Scientist: The target is a MerR family DNA-binding transcriptional regulator from Actinomycetes.

Target sequence: MNIGELSARSGVSPRSLRYYEELGLLTAERSANGYRNYSEPAVELARTIRTMFEIGFSRDDVRQISPCVTGRHDTVDREAVMDTVERMRDEMTQRIDELVATRASLTDFLATR

Starting binder sequence: MSAEERRRVAEALFEEAGRSDPDIAKLLILMAIALAVGGDTPRGQRLFEELRELGEKAAEVSRDLRRRRRRA

Modelled complex:
């Protein structure tokens, strides 16, 4: 399918799809005329990539873990992926500690109203 | 846990993440990756467990914050 069809079926803008390809997250085959041709799995992959960005994954993190999402496990650098997971675990630990502190502050504020 | 079981659990975690609050969704995705990529290793098993505990804590705090806002 062409990029317009992929956009319509995935709900991801053509600009975003070109960006994902630039990052190496999507791969297109070239037709005999040199035009981009995307396979059927690209629809779900594009949706998944957009979802990860919406959730707040960084570009580098999405790039690092995208082989796991695509099911291409045979090309995965397992140690590099696990290093990324550990760093993100530490980031989420800090974020949750901040939420705990916010809860304590809100408890005090609301109790005085 | 077999490789097939790990794959099934990881897929379920990805699916659940798509309908979760962003913080919970990120933790579910990290759990799925830890299980799928490293669930056969001590490192991956440890990370999965730690992420699960963080997810439970995040869900508790988020639920509690919603409850407190309604009481105000």
């Amino acid at each position: 399918m062409n990029i317009g069809e992929l956009s319509a079926r995935s709900g991801v803008s053509p600009r975003s799809l070109r960006y994902y390809e630039e990052l190496g997250l999507l791969t297109a085959e070239r037709s005999a005329n040199g035009y981009r041709n995307y396979s059927e799995p690209a629809v779900e992959l594009a949706r998944t990539i957009r979802t990860m960005f919406e959730i707040g994954f960084s570009r580098d993190d999405v790039r690092q873990i995208s082989p796991c999402v695509t099911g291409r496990h045979d090309t995965v650098d397992r140690e590099a992926v696990m290093d990324t997971v550990e760093r993100m675990r530490d980031e989420m630990t800090q974020r949750i500690d901040e939420l705990v502190a916010t809860r304590a502050s809100l408890t005090d504020f609301l109790a005085t109203r | 846990m077999s490789a097939e079981e790990r794959r099934r659990v990881a897929e379920a975690l990805f699916e659940e993440a798509g309908r979760s609050d962003p913080d919970i969704a990120k933790l579910l995705i990290l759990m799925a990756i830890a299980l799928a990529v490293g669930g056969d290793t001590p490192r991956g098993q440890r990370l999965f467990e730690e992420l699960r505990e963080l997810g439970e804590k995040a869900a508790e705090v988020s639920r509690d914050l919603r409850r407190r806002r309604r009481r105000a």

Colleague: Every structure and binding effect we discuss is a computational prediction, not a measurement.

Scientist: Before I order the binder with R68A, is it predicted to hurt binding?

Colleague: No, it is predicted to help. Binder Arg68, in helix 3, hydrogen-bonds to target Thr107 and the backbone of Arg103, but sits near that arginine's positive charge. Alanine instead rests against target Leu106, and binder Leu65 gains contact with target Leu99. Relief of repulsion plausibly outweighs the lost hydrogen bonds. This becomes the incumbent, the design on which the next round builds.

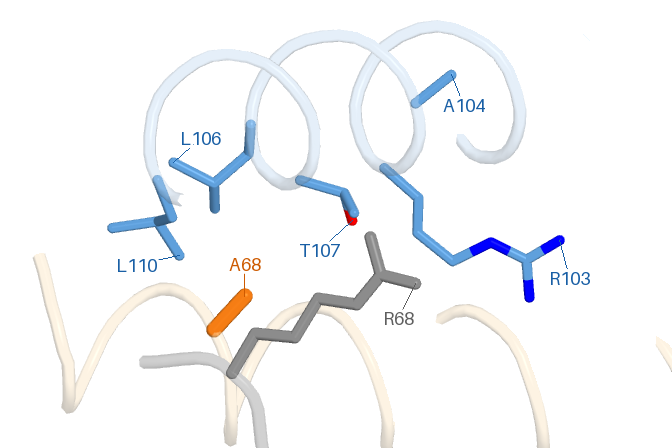
R68A beside target Arg103, Leu106 and Thr107, with the old side chain gray, the new one orange and target residues blue. Each close-up shows one of several predicted models, with close polar atoms joined by dashes; the text counts only contacts that most of the models share.

Scientist: In the model, does R71E tighten or loosen the complex?

Colleague: Neither; the modelled complex is about as tight. Binder Arg71 grazes target Leu110, and glutamate lies more fully against it, but leucine offers neither charge a partner. The incumbent stays.

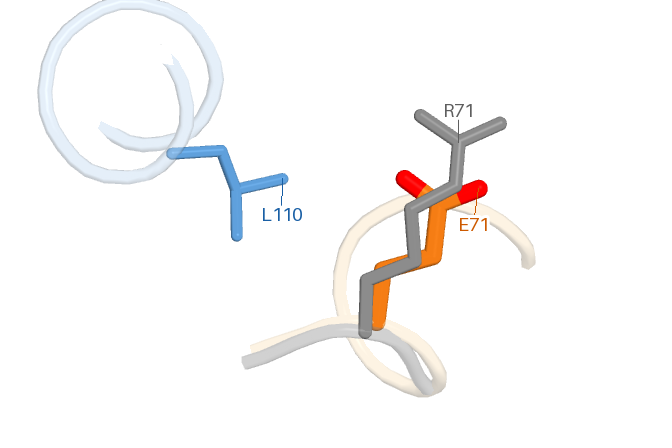
R71E beside target Leu110.

Scientist: Does D40E make this a better binder?

Colleague: No, predicted binding is no different. Asp40, in a binder loop, forms a salt bridge with target Arg78. The longer glutamate finds no lasting contact, and binder Leu47 loses target Met82. The bridge appears dispensable, though the incumbent keeps Asp40.

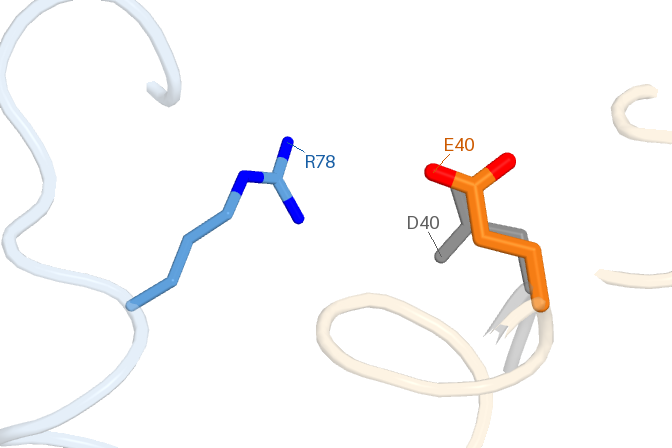
D40E beside target Arg78.

Scientist: For my report, what is the expected effect of D23L?

Colleague: It is expected to have essentially none. Binder Asp23, in helix 2, touches target Met92 and forms a salt bridge with Arg95; leucine keeps only Met92. Elsewhere, binder Lys57 gains a bridge to target Asp97, while binder Lys26 loses target Met88. These changes may offset each other, and the mutation is dropped.

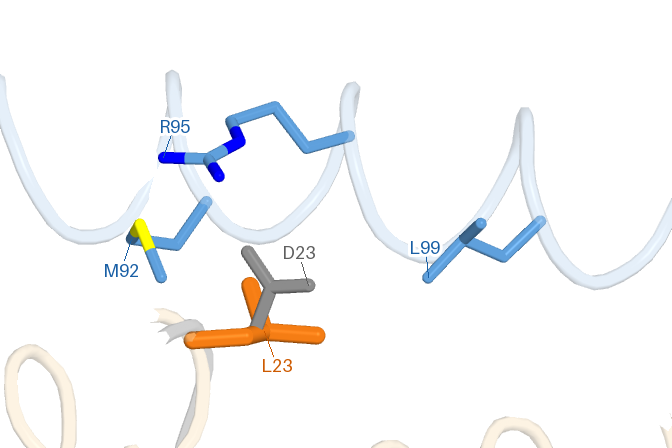
D23L with target Met92, Arg95 and Leu99.

Scientist: Does R43K make the association less stable?

Colleague: No, computed stability is about the same. Binder Arg43, in helix 3, pairs with the target's acidic Glu79, Asp83 and Glu86 and touches Met82. Lysine retains the bridges to Asp83 and Glu86, so either positive side chain seems to suit this patch. Arg43 stays.

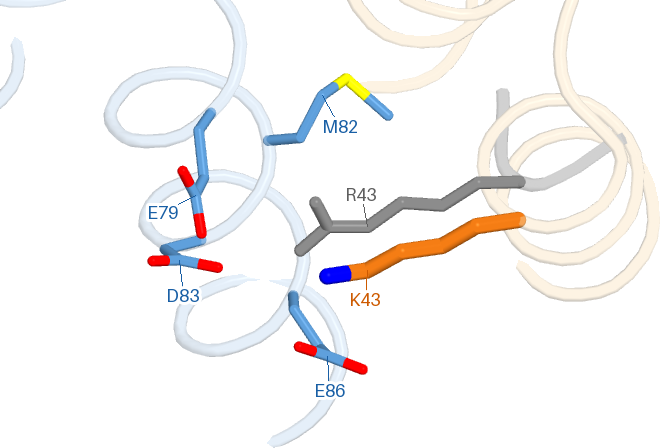
R43K with target Glu79, Met82, Asp83 and Glu86.

Scientist: Before G18N/K57E goes on the order sheet, does it hurt binding?

Colleague: No, the prediction is that it helps. Binder Gly18, in helix 1, hardly reaches target Thr51. Asparagine adds an amide that hydrogen-bonds to target Thr48 and Thr51, and it leans on Arg47. In helix 3, binder position 57 touches target Ile96 with either charge. Binder Lys26 also gains a salt bridge to target Glu91, while binder Glu60 loses one to target Arg103. The new hydrogen bonds are a plausible cause, but neither mutation is tested alone. Both enter the incumbent.

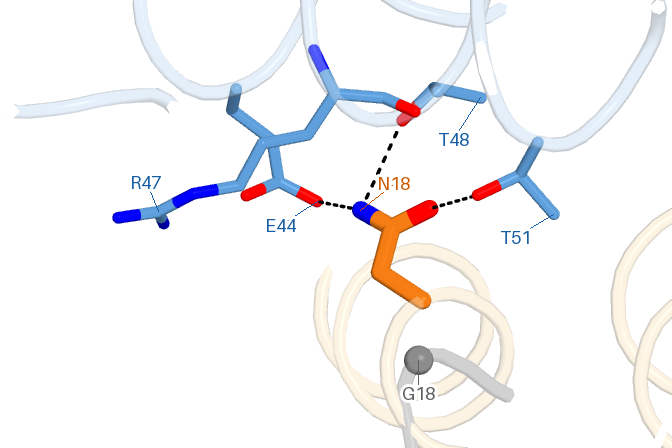
G18N with target Glu44, Arg47, Thr48 and Thr51.

Scientist: Does R7Q/I33V/V61I tighten or loosen the modelled complex?

Colleague: It tightens it in the model. Binder Arg7, in helix 1, has no stable partner, whereas glutamine hydrogen-bonds to the backbone of target Cys68 and touches Gly71. Binder Val33, in helix 2, keeps isoleucine's contacts with target Ile65 and Val85. In helix 3, the larger Ile61 retains target Leu99 and Val100 and reaches Arg103. Some packing is lost elsewhere, and the credit cannot be divided. All three are carried forward.

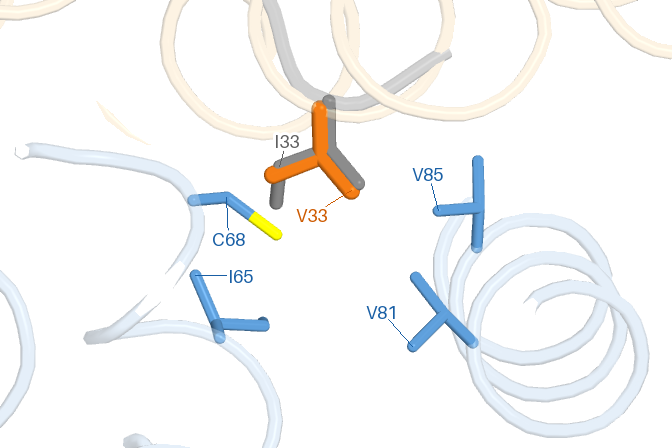
I33V with target Ile65, Cys68, Val81 and Val85.

Scientist: Does Q7H/F14W/A72N make it a better binder?

Colleague: No, it is predicted to be a worse one. Binder His7 loses glutamine's contacts. Further along helix 1, Phe14 lies against target Thr48, Cys68 and Val69; tryptophan gives up Cys68 and adds Thr51 and Met52. Binder Asn18 loses its hydrogen bonds to the target threonines, perhaps displaced by the larger ring. The binder's terminal residue 72 only brushes target Leu110 either way. The incumbent stands.

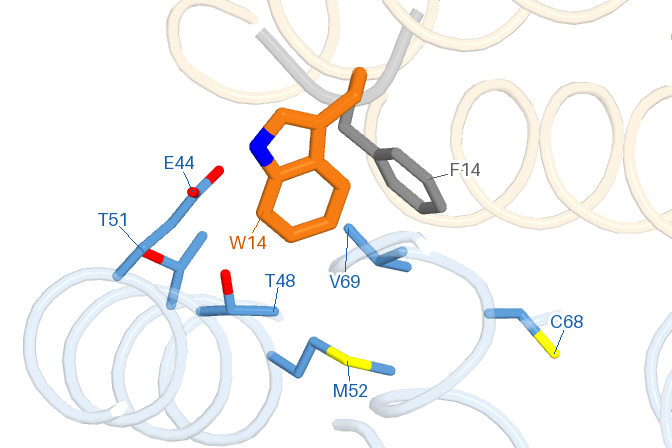
F14W with target Thr48, Thr51, Met52, Cys68 and Val69.

Scientist: In short, what is the expected effect of L30E/I61A/L65M?

Colleague: It is expected to diminish binding greatly. Binder position 30, in helix 2, still meets target Met88, but now puts a charge against that nonpolar side chain. Binder Ala61 loses target Val100, while Met65 adds target Leu106. Binder Asp23 and Lys26 also lose target Met92 and Met88, respectively. The charge and the thinner packing could both be costly. None of these is kept.

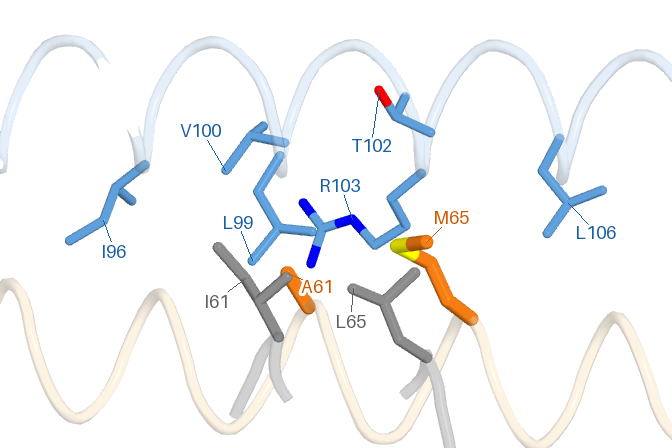
L65M and I61A with target Leu99, Val100, Thr102, Arg103 and Leu106.

Scientist: Does P22I/V37Y make the association less stable?

Colleague: Yes, far less stable in the prediction. In binder helix 2, position 22 touches target Ile55 either way. Val37 nestles among target Cys68, Arg78, Val81 and Met82. Tyrosine keeps Cys68 and the backbone hydrogen bond to Arg78, but leaves Val81 and Met82 for His73 and Val76. It also bonds to the Cys68 backbone, which binder Gln7 no longer does. The ring may be too large for this site, though the pairing leaves that uncertain. Both are dropped.

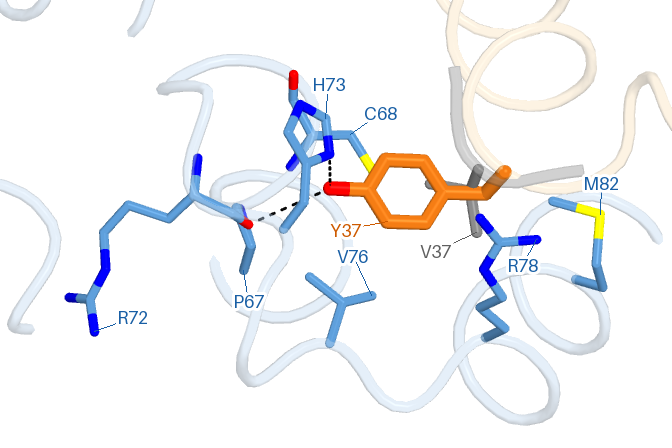
V37Y with target Cys68, His73, Val76, Arg78 and Met82.

Scientist: Before I order A17V, does it hurt binding?

Colleague: Yes, predicted binding suffers badly. Binder Ala17, in helix 1, only skims target Thr51. Valine makes fuller contact, but binder Gln7 loses target Cys68 and Gly71, and binder Phe14 loses Cys68 too. The branched side chain probably shifts the helix, gaining locally at its neighbors' expense. Ala17 stays.

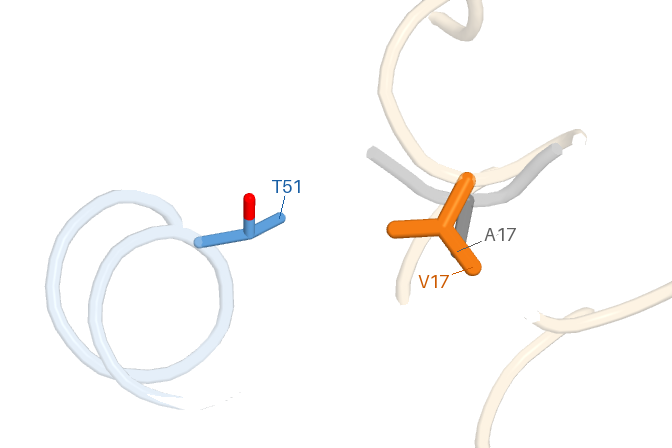
A17V beside target Thr51.

Scientist: In the model, does A17L/I61K tighten or loosen the complex?

Colleague: It loosens the modelled complex greatly. Binder Leu17 trades a faint contact with target Thr51 for one with Leu99, and binder Gln7 and Phe14 suffer the same losses as with valine. Binder Lys61 keeps target Val100 but loses Leu99 and Arg103. Bulk at position 17 again looks suspect, though a positive charge near target Arg103 may contribute. Neither is kept.

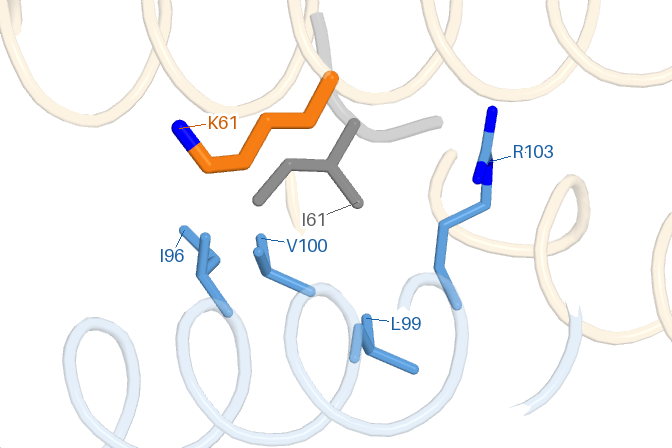
I61K with target Ile96, Leu99, Val100 and Arg103.

Scientist: Does A58L make this a better binder?

Colleague: No, it is predicted to be about the same. Alanine and leucine at this helix 3 position both meet target Ile96, and binder Leu65 regains target Leu99. There seems to be room for bulk without a reward for it, so Ala58 remains.

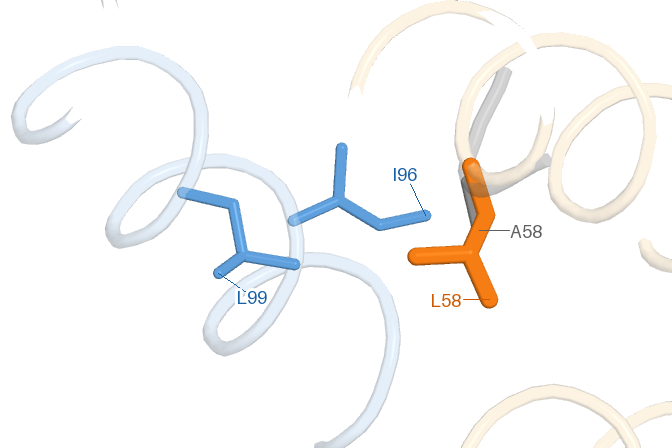
A58L with target Ile96 and Leu99.

Scientist: What expected effect should I report for I29V?

Colleague: It is expected to diminish binding. Binder Ile29, in helix 2, contacts target Met52 and Phe57, while the shorter valine reaches only Phe57. Binder Phe14 moves from target Cys68 to Thr51 and Met52, Gln7 loses its hydrogen bond, and Asn18 loses target Arg47. Isoleucine's extra carbon may fill a nonpolar space that helps seat helix 1. The incumbent keeps it.

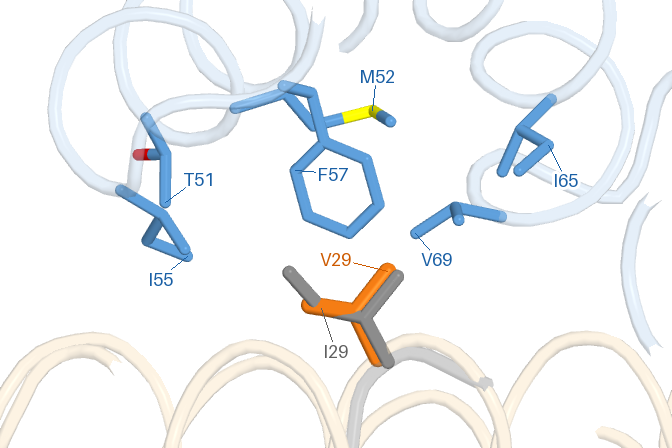
I29V with target Thr51, Met52, Ile55 and Phe57.

Scientist: Does F14M/A68L make the association less stable?

Colleague: Yes, computed stability falls. Binder Met14 keeps target Val69 but loses Thr48 and Cys68. Binder Gln7 loses its contacts, and Asn18 its bond to target Thr48. Binder Leu68 retains target Leu106 and adds Leu110. The losses cluster in helix 1, suggesting that flexible methionine replaces the ring poorly, but that mutation is not isolated. Both are dropped.

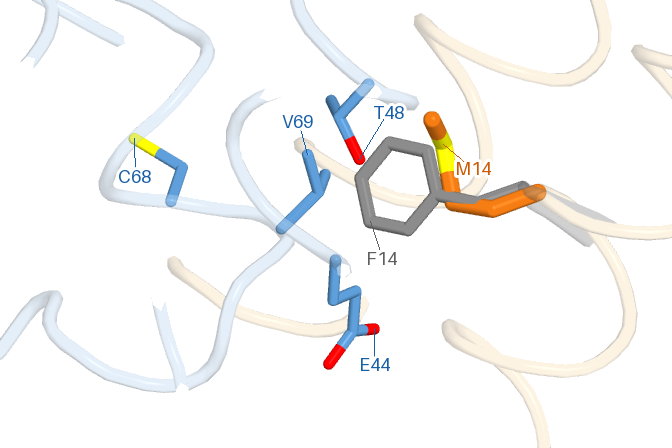
F14M with target Glu44, Thr48, Cys68 and Val69.

Scientist: Before I put E11V/V37I on the order sheet, does it hurt binding?

Colleague: No, it is predicted to be essentially neutral. Binder position 11, in helix 1, just grazes target Val69 either way. Binder Ile37 preserves valine's contacts and adds target His73, without evident benefit. The incumbent is unchanged.

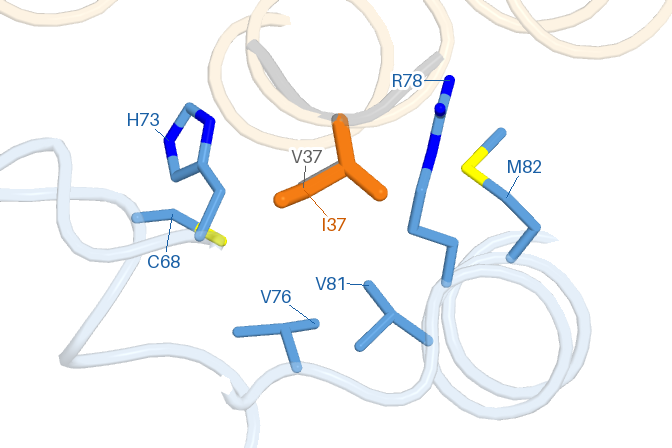
V37I with target Cys68, His73, Arg78, Val81 and Met82.

Scientist: Which design comes out best overall?

Colleague: The one carrying R7Q/G18N/I33V/K57E/V61I/R68A. It is predicted to bind far better than the start, with a confidently modelled interface.

Final sequence: MSAEERQRVAEALFEEANRSDPDIAKLLILMAVALAVGGDTPRGQRLFEELRELGEEAAEISRDLRRARRRA

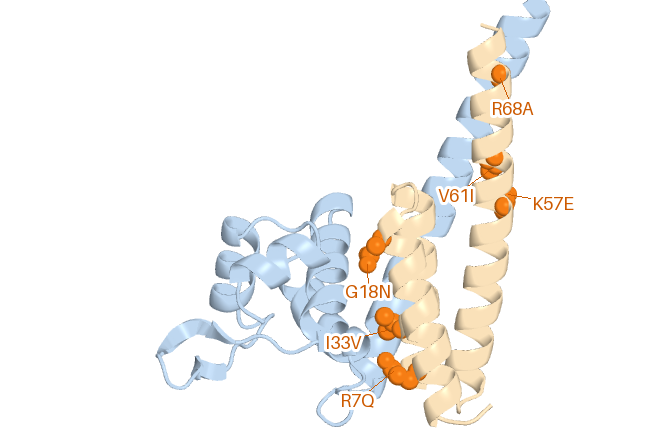
The whole final complex, with the target pale blue, the binder pale orange and side chains that differ from the start as orange spheres.

Scientist: What does this target want from a binder?

Colleague: The predictions favor a closely fitted nonpolar center on binder helix 2: Ile29 against target Met52 and Phe57, Leu30 against Met88, Val33 against Ile65 and Val85, and valine or isoleucine at 37 against Val81 and Met82.

On binder helix 1, they favor Phe14, a small Ala17, and amides at 7 and 18 that hydrogen-bond to the target's Cys68 backbone and to Thr48 and Thr51. On helix 3, they favor nonpolar Ile61 against target Leu99 and Val100, and alanine over arginine at 68, near target Arg103. Either arginine or lysine serves at binder position 43, and the salt bridges from binder Asp23 and Asp40 each appear expendable.

They argue most directly against enlarging binder Ala17 or shortening Ile29. From combined mutations, and so less certainly, they also discourage charge at 30 or 61, alanine at 61, tyrosine at 37, and tryptophan or methionine at 14.